# Nanobody variants against a Mesorhizobium ArsR-type protein

Our target is the HTH arsR-type domain-containing protein from Mesorhizobium.

Target sequence: MDARVIKALACESRLKILDFLNWPELYFADVPNARQTGLTNKLICGRLGITQESVSLHMRWLTEARLVSATKVGTRVFYKRNEAGIDEAINSLCEILQKQP

Starting nanobody, numbered sequentially along the chain: EVQLVESGGGLVQPGGSLRLSCAASGFTSRIGMMAWYRQAPGKGRELVAGIGRAGFSAYADSVKGRFTISRDNAKNTLYLQMNSLRPEDTAVYYCAAARQRPRDSGVLFDYWGQGTLVTVSS

Here is the predicted structure of the unmutated complex.
Amino acid sequence: MDARVIKALACESRLKILDFLNWPELYFADVPNARQTGLTNKLICGRLGITQESVSLHMRWLTEARLVSATKVGTRVFYKRNEAGIDEAINSLCEILQKQP
Amino acid sequence: EVQLVESGGGLVQPGGSLRLSCAASGFTSRIGMMAWYRQAPGKGRELVAGIGRAGFSAYADSVKGRFTISRDNAKNTLYLQMNSLRPEDTAVYYCAAARQRPRDSGVLFDYWGQGTLVTVSS
Repeated sequence: MDARVIKALACESRLKILDFLNWPELYFADVPNARQTGLTNKLICGRLGITQESVSLHMRWLTEARLVSATKVGTRVFYKRNEAGIDEAINSLCEILQKQP
Repeated sequence: EVQLVESGGGLVQPGGSLRLSCAASGFTSRIGMMAWYRQAPGKGRELVAGIGRAGFSAYADSVKGRFTISRDNAKNTLYLQMNSLRPEDTAVYYCAAARQRPRDSGVLFDYWGQGTLVTVSS
């Protein structure tokens, strides 16, 4: 298990951000196709009520842990779940705990 | 294997209040998301409010500031406090639950209750 994954998950704000990415139709119902397109820093900032700089730091933690991916479309960056990275993290945890996924 | 049962509906005058409850039973561990939906006569079912396991909530614009969703994870019970009720809030209210994030955007919830009727009329 990369220590980056454990550290990235050990933060309430980052767990909230992951919940937003899990359920965008619920938390961002007024944003069409949010699941497919992803979330911007501005959307996350507005829901959490924290600064854009703080959200940027959180997103760096999550992307460096490969739990989230960033896609640039024009001048905007969209964040989504990184399914491959999440699978790797789950498999690594299962190996450490000696449990089949 | 999750059964949801709503209660607390009834007839109330405009401006009044009601509190809905939804009791979850069966294999209720790992329920990740719960929500209230409503369906007015002749209309489609619409989201009213949702709440995640960690207590993060979302509301339809039409109910913000008037309704409060909450859940008691120990009792596996979902609540909806409805204040300042309006005739437009008249609907059958449904409890919904999901264990995991949806596979696609069209199907968010796996389990549904039978509904409880709320009538707001003078």

Every structure and binding change we discuss is a computer prediction, not a measurement.

## Met33Pro

We begin with Met33Pro, and predicted target binding is enhanced. In CDR1, the methionine lies against the target's Trp23, Leu26 and Tyr27. Proline keeps the first two partners and gives up Tyr27, while binder Leu108 gains contact with target Leu26. A compact, rigid side chain may simply fit this hydrophobic patch better. We carry Pro33 forward in the running best.

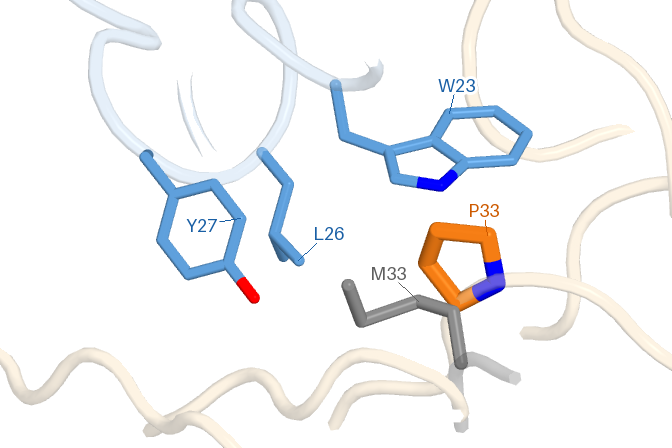
Met33Pro, with the old side chain gray, the new one orange, and target Trp23, Leu26 and Tyr27 blue. These views use one predicted model apiece and draw its polar contacts as dashes; the description keeps to bonds found in a majority of the models.

## Phe56Ile, Pro102Asn and Gly106Tyr

Here is the binder carrying Phe56Ile, Pro102Asn and Gly106Tyr, which is predicted to underperform the running best. In CDR2, Phe56 rests on target Leu15, Lys16, Asp19 and Tyr27; isoleucine trades Leu15 and Asp19 for Phe20. In CDR3, Asn102 loses the proline's packing against target Trp23 and Arg35, and Tyr106 finds no lasting partner. Either loss could matter.

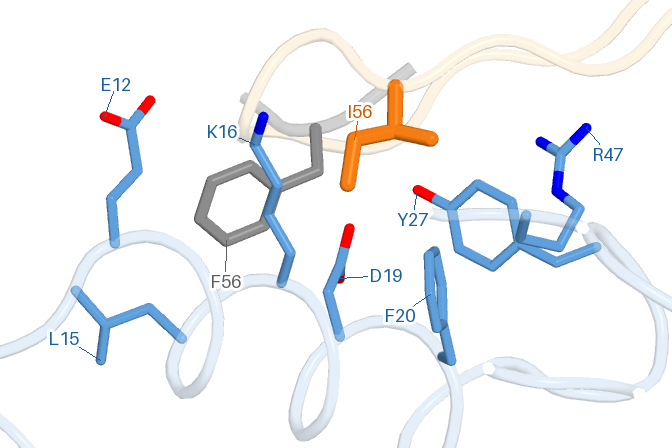
Phe56Ile among target residues including Leu15, Lys16, Asp19, Phe20 and Tyr27.

## Phe56Tyr, Ser57Asp and Leu108Tyr

Relative to the running best, Phe56Tyr, Ser57Asp and Leu108Tyr make a far poorer predicted binder. Tyr56 loses target Leu15, and binder Pro33 parts from target Leu26. Yet Asp57 gains a backbone hydrogen bond with target Arg47, and Tyr108 in CDR3 keeps target Trp23, Glu25 and Leu26. These modest shifts don't explain so large a drop.

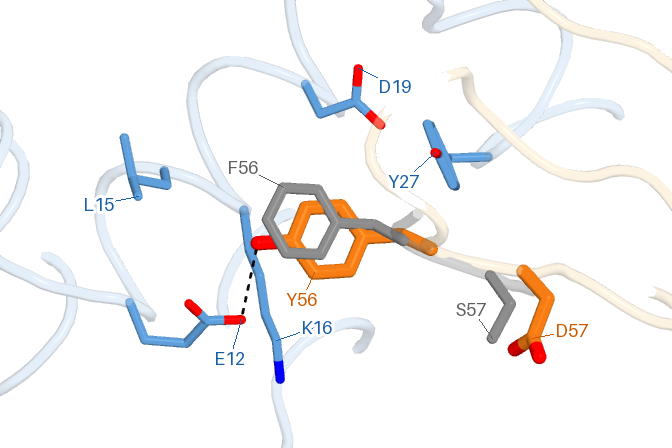
Phe56Tyr and Ser57Asp with target Glu12, Leu15, Lys16, Asp19 and Tyr27.

## Gly50Ser and Phe56Thr

With Gly50Ser and Phe56Thr in CDR2, computed affinity decreases sharply relative to the running best. Ser50 gains contact with target Leu26. Thr56, however, reaches only target Phe20 and Tyr27, abandoning Leu15, Lys16, Asp19 and the backbone hydrogen bond to Tyr27. Threonine is plausibly too small to replace the ring, though the serine may share the blame.

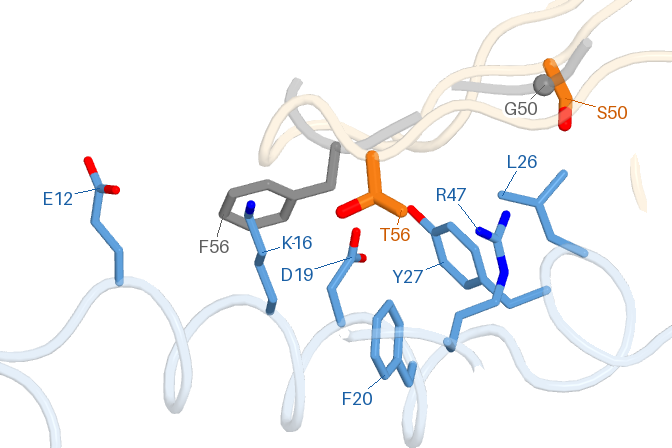
Phe56Thr and Gly50Ser with target residues including Lys16, Asp19, Phe20, Leu26 and Tyr27.

## Arg99Trp

The Arg99Trp variant's modelled grip is looser than before. Both side chains at this CDR3 position only graze target Trp23, but binder Pro33 loses target Leu26. That suggests an indirect effect, perhaps through the shape of the loop.

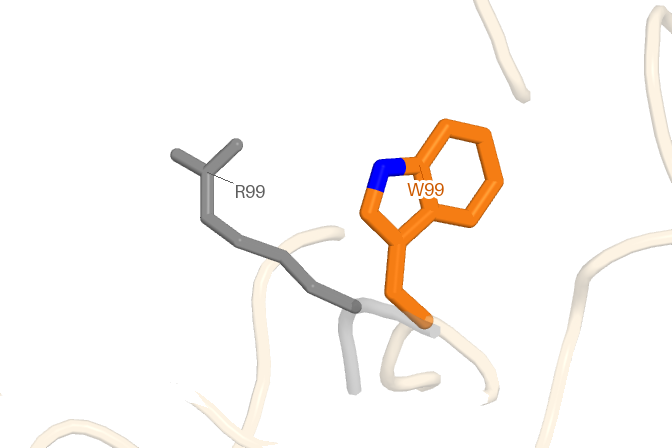
Arg99Trp, with no target residue near enough to draw.

## Gln100Tyr

Next comes Gln100Tyr, and predicted binding is preserved. Glutamine and tyrosine alike sit at the fringe of target Trp23, so the new ring in CDR3 adds no real contact. The running best keeps its glutamine.

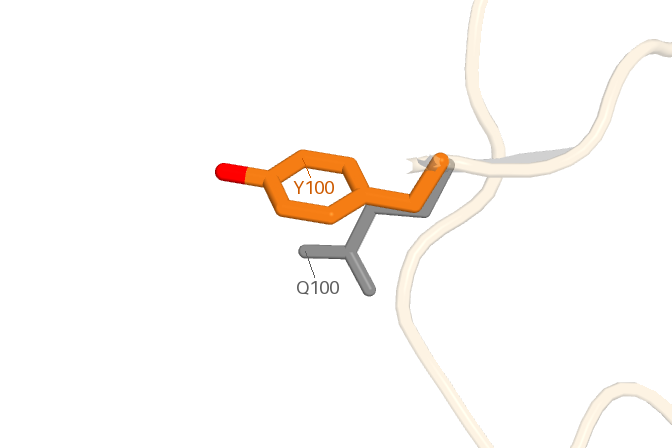
Gln100Tyr, with no target residue within drawing distance.

## Arg99Met

Now the binder carries Arg99Met, and it underperforms the running best in predicted binding. Methionine has no stable contact with the target, and binder Pro33 again leaves target Leu26. With two different hydrophobic replacements falling short, we might infer that arginine helps hold CDR3 in position.

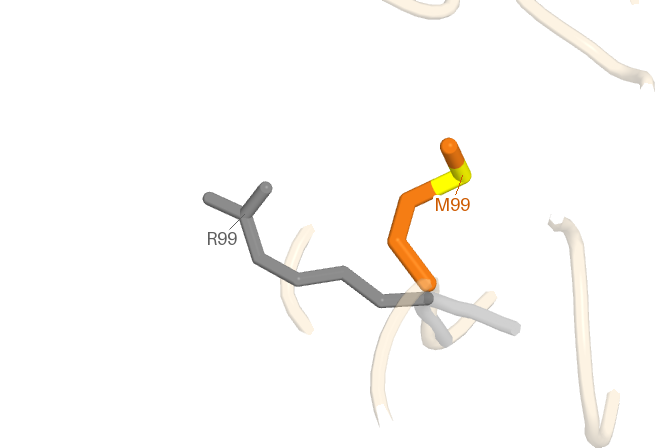
Arg99Met, with the old binder laid onto the new pose and no target residue close enough to show.

## Ile51Pro, Phe56Asn and Gly106Asp

Ile51Pro, Phe56Asn and Gly106Asp together make a poorer predicted binder than the running best. Asn56 hydrogen-bonds to target Asp19 and the backbone of Lys16, but loses Leu15. Pro51 and Asp106 stay peripheral. Elsewhere, binder Pro33 and Pro102 lose target Leu26 and Arg35, respectively. The new hydrogen bonds apparently don't repay the lost packing, and proline may also strain CDR2.

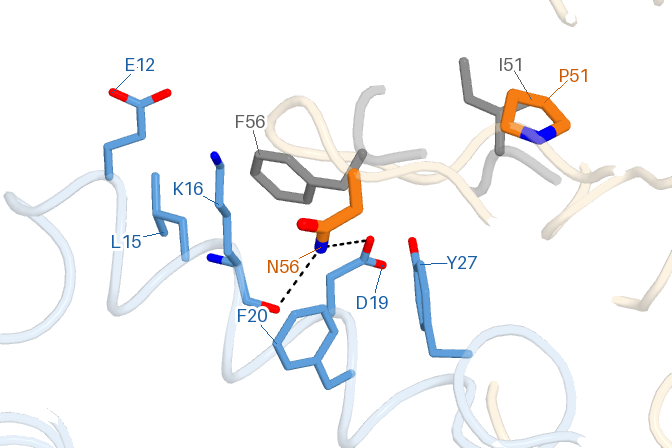
Phe56Asn and Ile51Pro with target residues including Leu15, Lys16, Asp19 and Tyr27.

## Pro102Lys and Arg103Trp

With Pro102Lys and Arg103Trp in CDR3, expected affinity decreases. Lys102 keeps target Trp23 but releases Arg35, whose positive charge it shares. Trp103 does more than the arginine did, leaning on target Asn22 and Arg81 and making a backbone hydrogen bond with Arg35. Binder Pro33 loses target Leu26, however, so these outer contacts may come at the expense of the central fit.

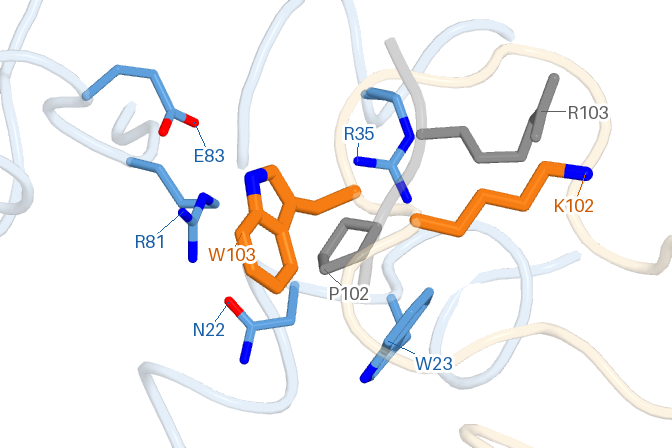
Arg103Trp and Pro102Lys, with the old binder laid onto the new pose, beside target Asn22, Trp23, Arg35, Arg81 and Glu83.

## Ser57Thr, Gly106Asp and Leu108Ile

The variant with Ser57Thr, Gly106Asp and Leu108Ile has a predicted grip about as tight as before. Thr57 remains marginal, Asp106 brings a negative charge near target Glu25, and Ile108 keeps target Trp23 and Glu25 but loses Leu26. Binder Ala98 gains target Trp23, which may offset those costs. We keep none of these substitutions.

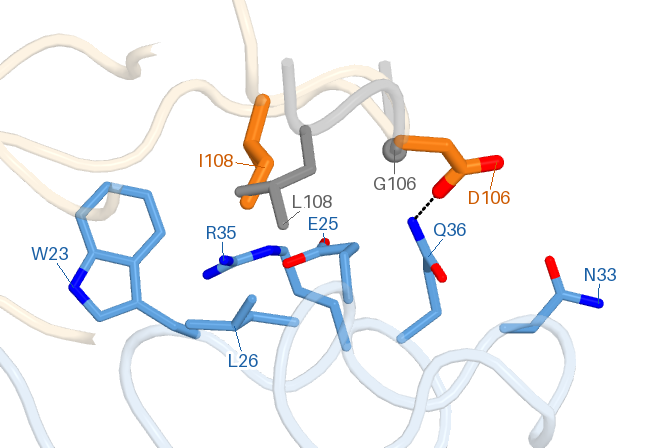
Leu108Ile and Gly106Asp with target residues including Trp23, Glu25, Leu26 and Gln36.

## Ala58Ile, Gln100Leu and Arg101Tyr

We turn to Ala58Ile, Gln100Leu and Arg101Tyr; modelled binding is preserved. In CDR2, Ile58 settles against target Leu26 and Tyr27, where alanine made little contact. Binder positions 100 and 101 still only skim target Trp23. Binder Phe56 loses its backbone hydrogen bond to target Tyr27, so gains and losses may cancel. The running best stands.

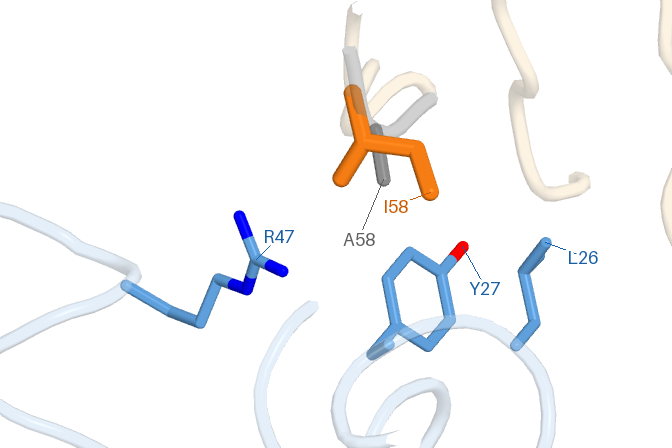
Ala58Ile beside target Leu26, Tyr27 and Arg47.

## Gly52Ser and Ala58Val

Relative to the running best, Gly52Ser and Ala58Val make a better predicted binder. Where glycine offered almost nothing, Ser52 in CDR2 hydrogen-bonds to target Asp19 and Tyr27. Val58 adds hydrophobic contact with target Leu26. Both small additions seem to fill space without disturbing their neighbours, though we can't divide the credit. We carry both forward.

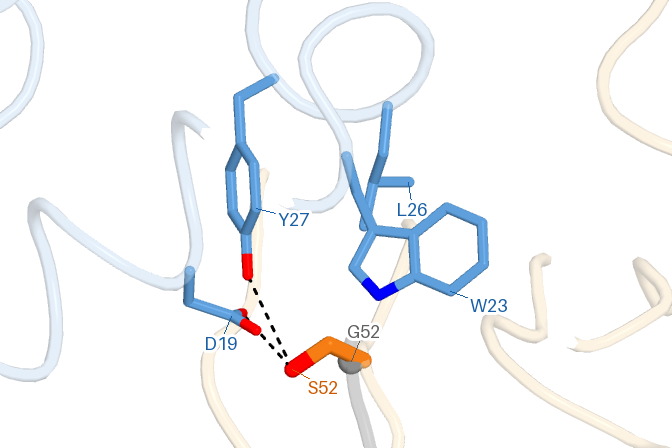
Gly52Ser with target Asp19, Trp23, Leu26 and Tyr27.

## Pro33Tyr

With Pro33Tyr on the binder, computed affinity falls steeply. Tyrosine keeps target Trp23 and Leu26, reaches Asp19 and Tyr27, and hydrogen-bonds to Asp19 and Trp23. Meanwhile, binder Ser52 loses its bond to target Tyr27. Despite the added contacts, the ring may be too bulky to let the surfaces seat well.

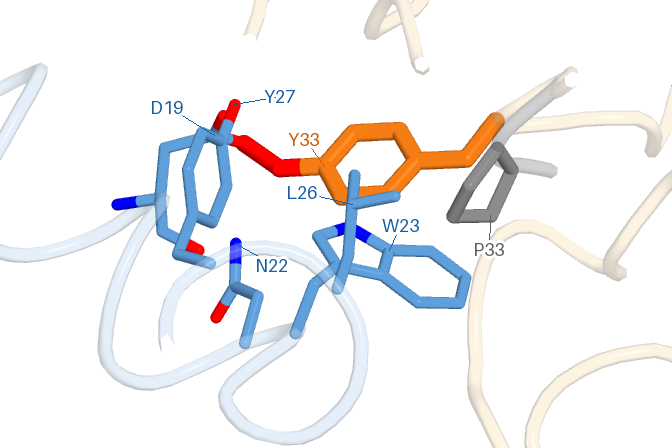
Pro33Tyr among target Asp19, Asn22, Trp23, Leu26 and Tyr27.

## Ile51Met, Gln100Tyr and Arg101Ile

The variant with Ile51Met, Gln100Tyr and Arg101Ile has a tighter predicted grip than before. Like their predecessors, Met51 only brushes target Leu26 and Tyr100 only brushes target Trp23, while Ile101 has no persistent partner. Binder Ser52 even loses its bond to target Tyr27, and framework Lys64 approaches the like-charged target Arg47. The contacts don't explain this gain. All three substitutions join the running best.

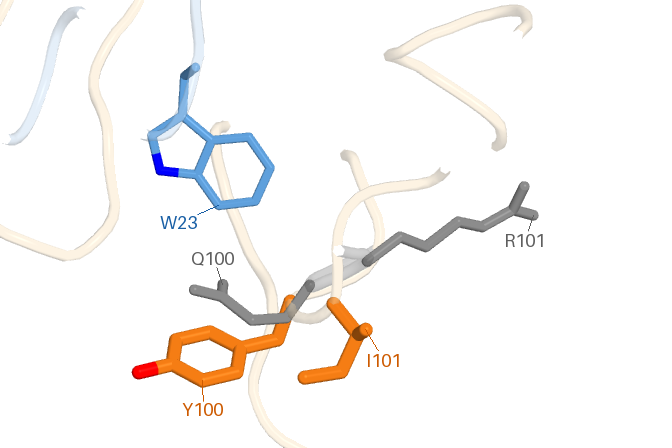
Gln100Tyr and Arg101Ile with target Trp23.

## Ser52His

Now take Ser52His; predicted binding is greatly diminished. Histidine still hydrogen-bonds to target Asp19, adds a bond to Trp23 and presses against both. Binder Phe56, however, loses target Leu15. The larger side chain may push CDR2 out of position, and we keep serine.

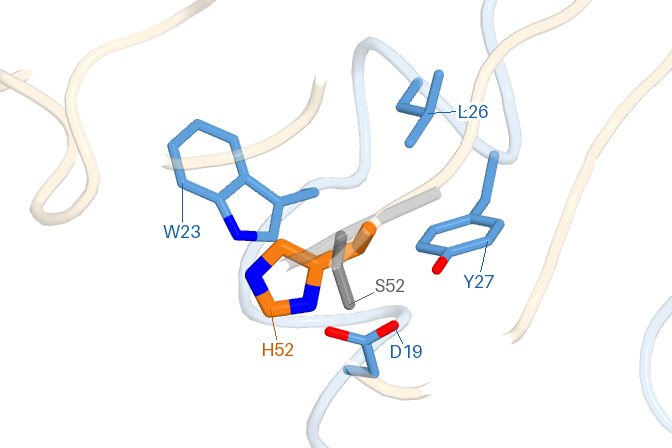
Ser52His beside target Asp19, Trp23, Leu26 and Tyr27.

## Pro33Tyr alongside Met51, Tyr100 and Ile101

Here the updated binder carries Pro33Tyr, and it is predicted to underperform the running best by a wide margin. Tyrosine adds target Tyr27 to the proline's Trp23 and Leu26, this time without hydrogen bonds. A large penalty in both backgrounds supports the inference that this position needs compactness or proline's rigid backbone.

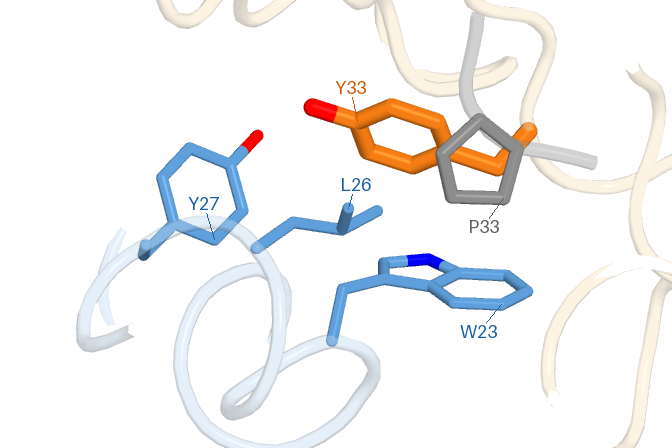
Pro33Tyr with target Trp23, Leu26 and Tyr27.

## The assembled design

Our overall best combines Met33Pro, Ile51Met, Gly52Ser, Ala58Val, Gln100Tyr and Arg101Ile. It is predicted to bind far better than the start, with a confidently modelled interface.

Its sequence: EVQLVESGGGLVQPGGSLRLSCAASGFTSRIGPMAWYRQAPGKGRELVAGMSRAGFSVYADSVKGRFTISRDNAKNTLYLQMNSLRPEDTAVYYCAAARYIPRDSGVLFDYWGQGTLVTVSS

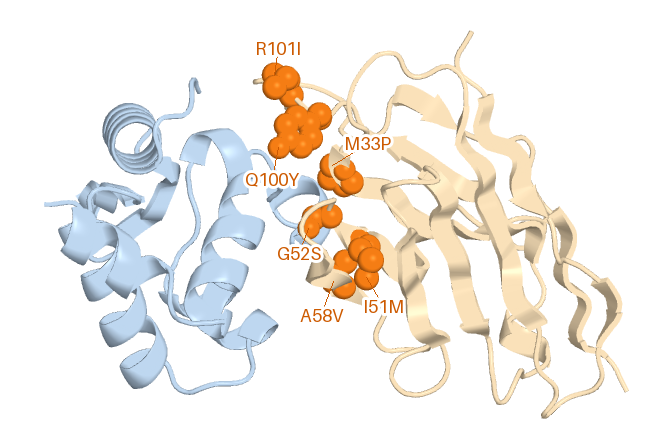
The whole final complex, with the target pale blue, the binder pale orange and side chains that differ from the start as orange spheres.

So what does this target want? The predictions favor close hydrophobic cover of its Trp23, Leu26 and Tyr27 patch, supplied by the binder's Pro33, Val58, Leu108 and Phe109. They also favor a small hydrogen-bonding residue at binder position 52 facing target Asp19, phenylalanine at 56 along the target helix from Glu12 to Asp19, and proline at 102 against target Trp23 and Arg35. The evidence for binder positions 56, 58, 102 and 108 comes from combined substitutions, and Phe109 is never varied.

On the binder, the predictions argue against bulky rings at 33 and 52, and against hydrophobic replacements for Arg99, although it scarcely meets the target. Every variant that separates binder Pro33 from target Leu26 fares worse, so the predictions favor protecting that snug fit over collecting extra contacts.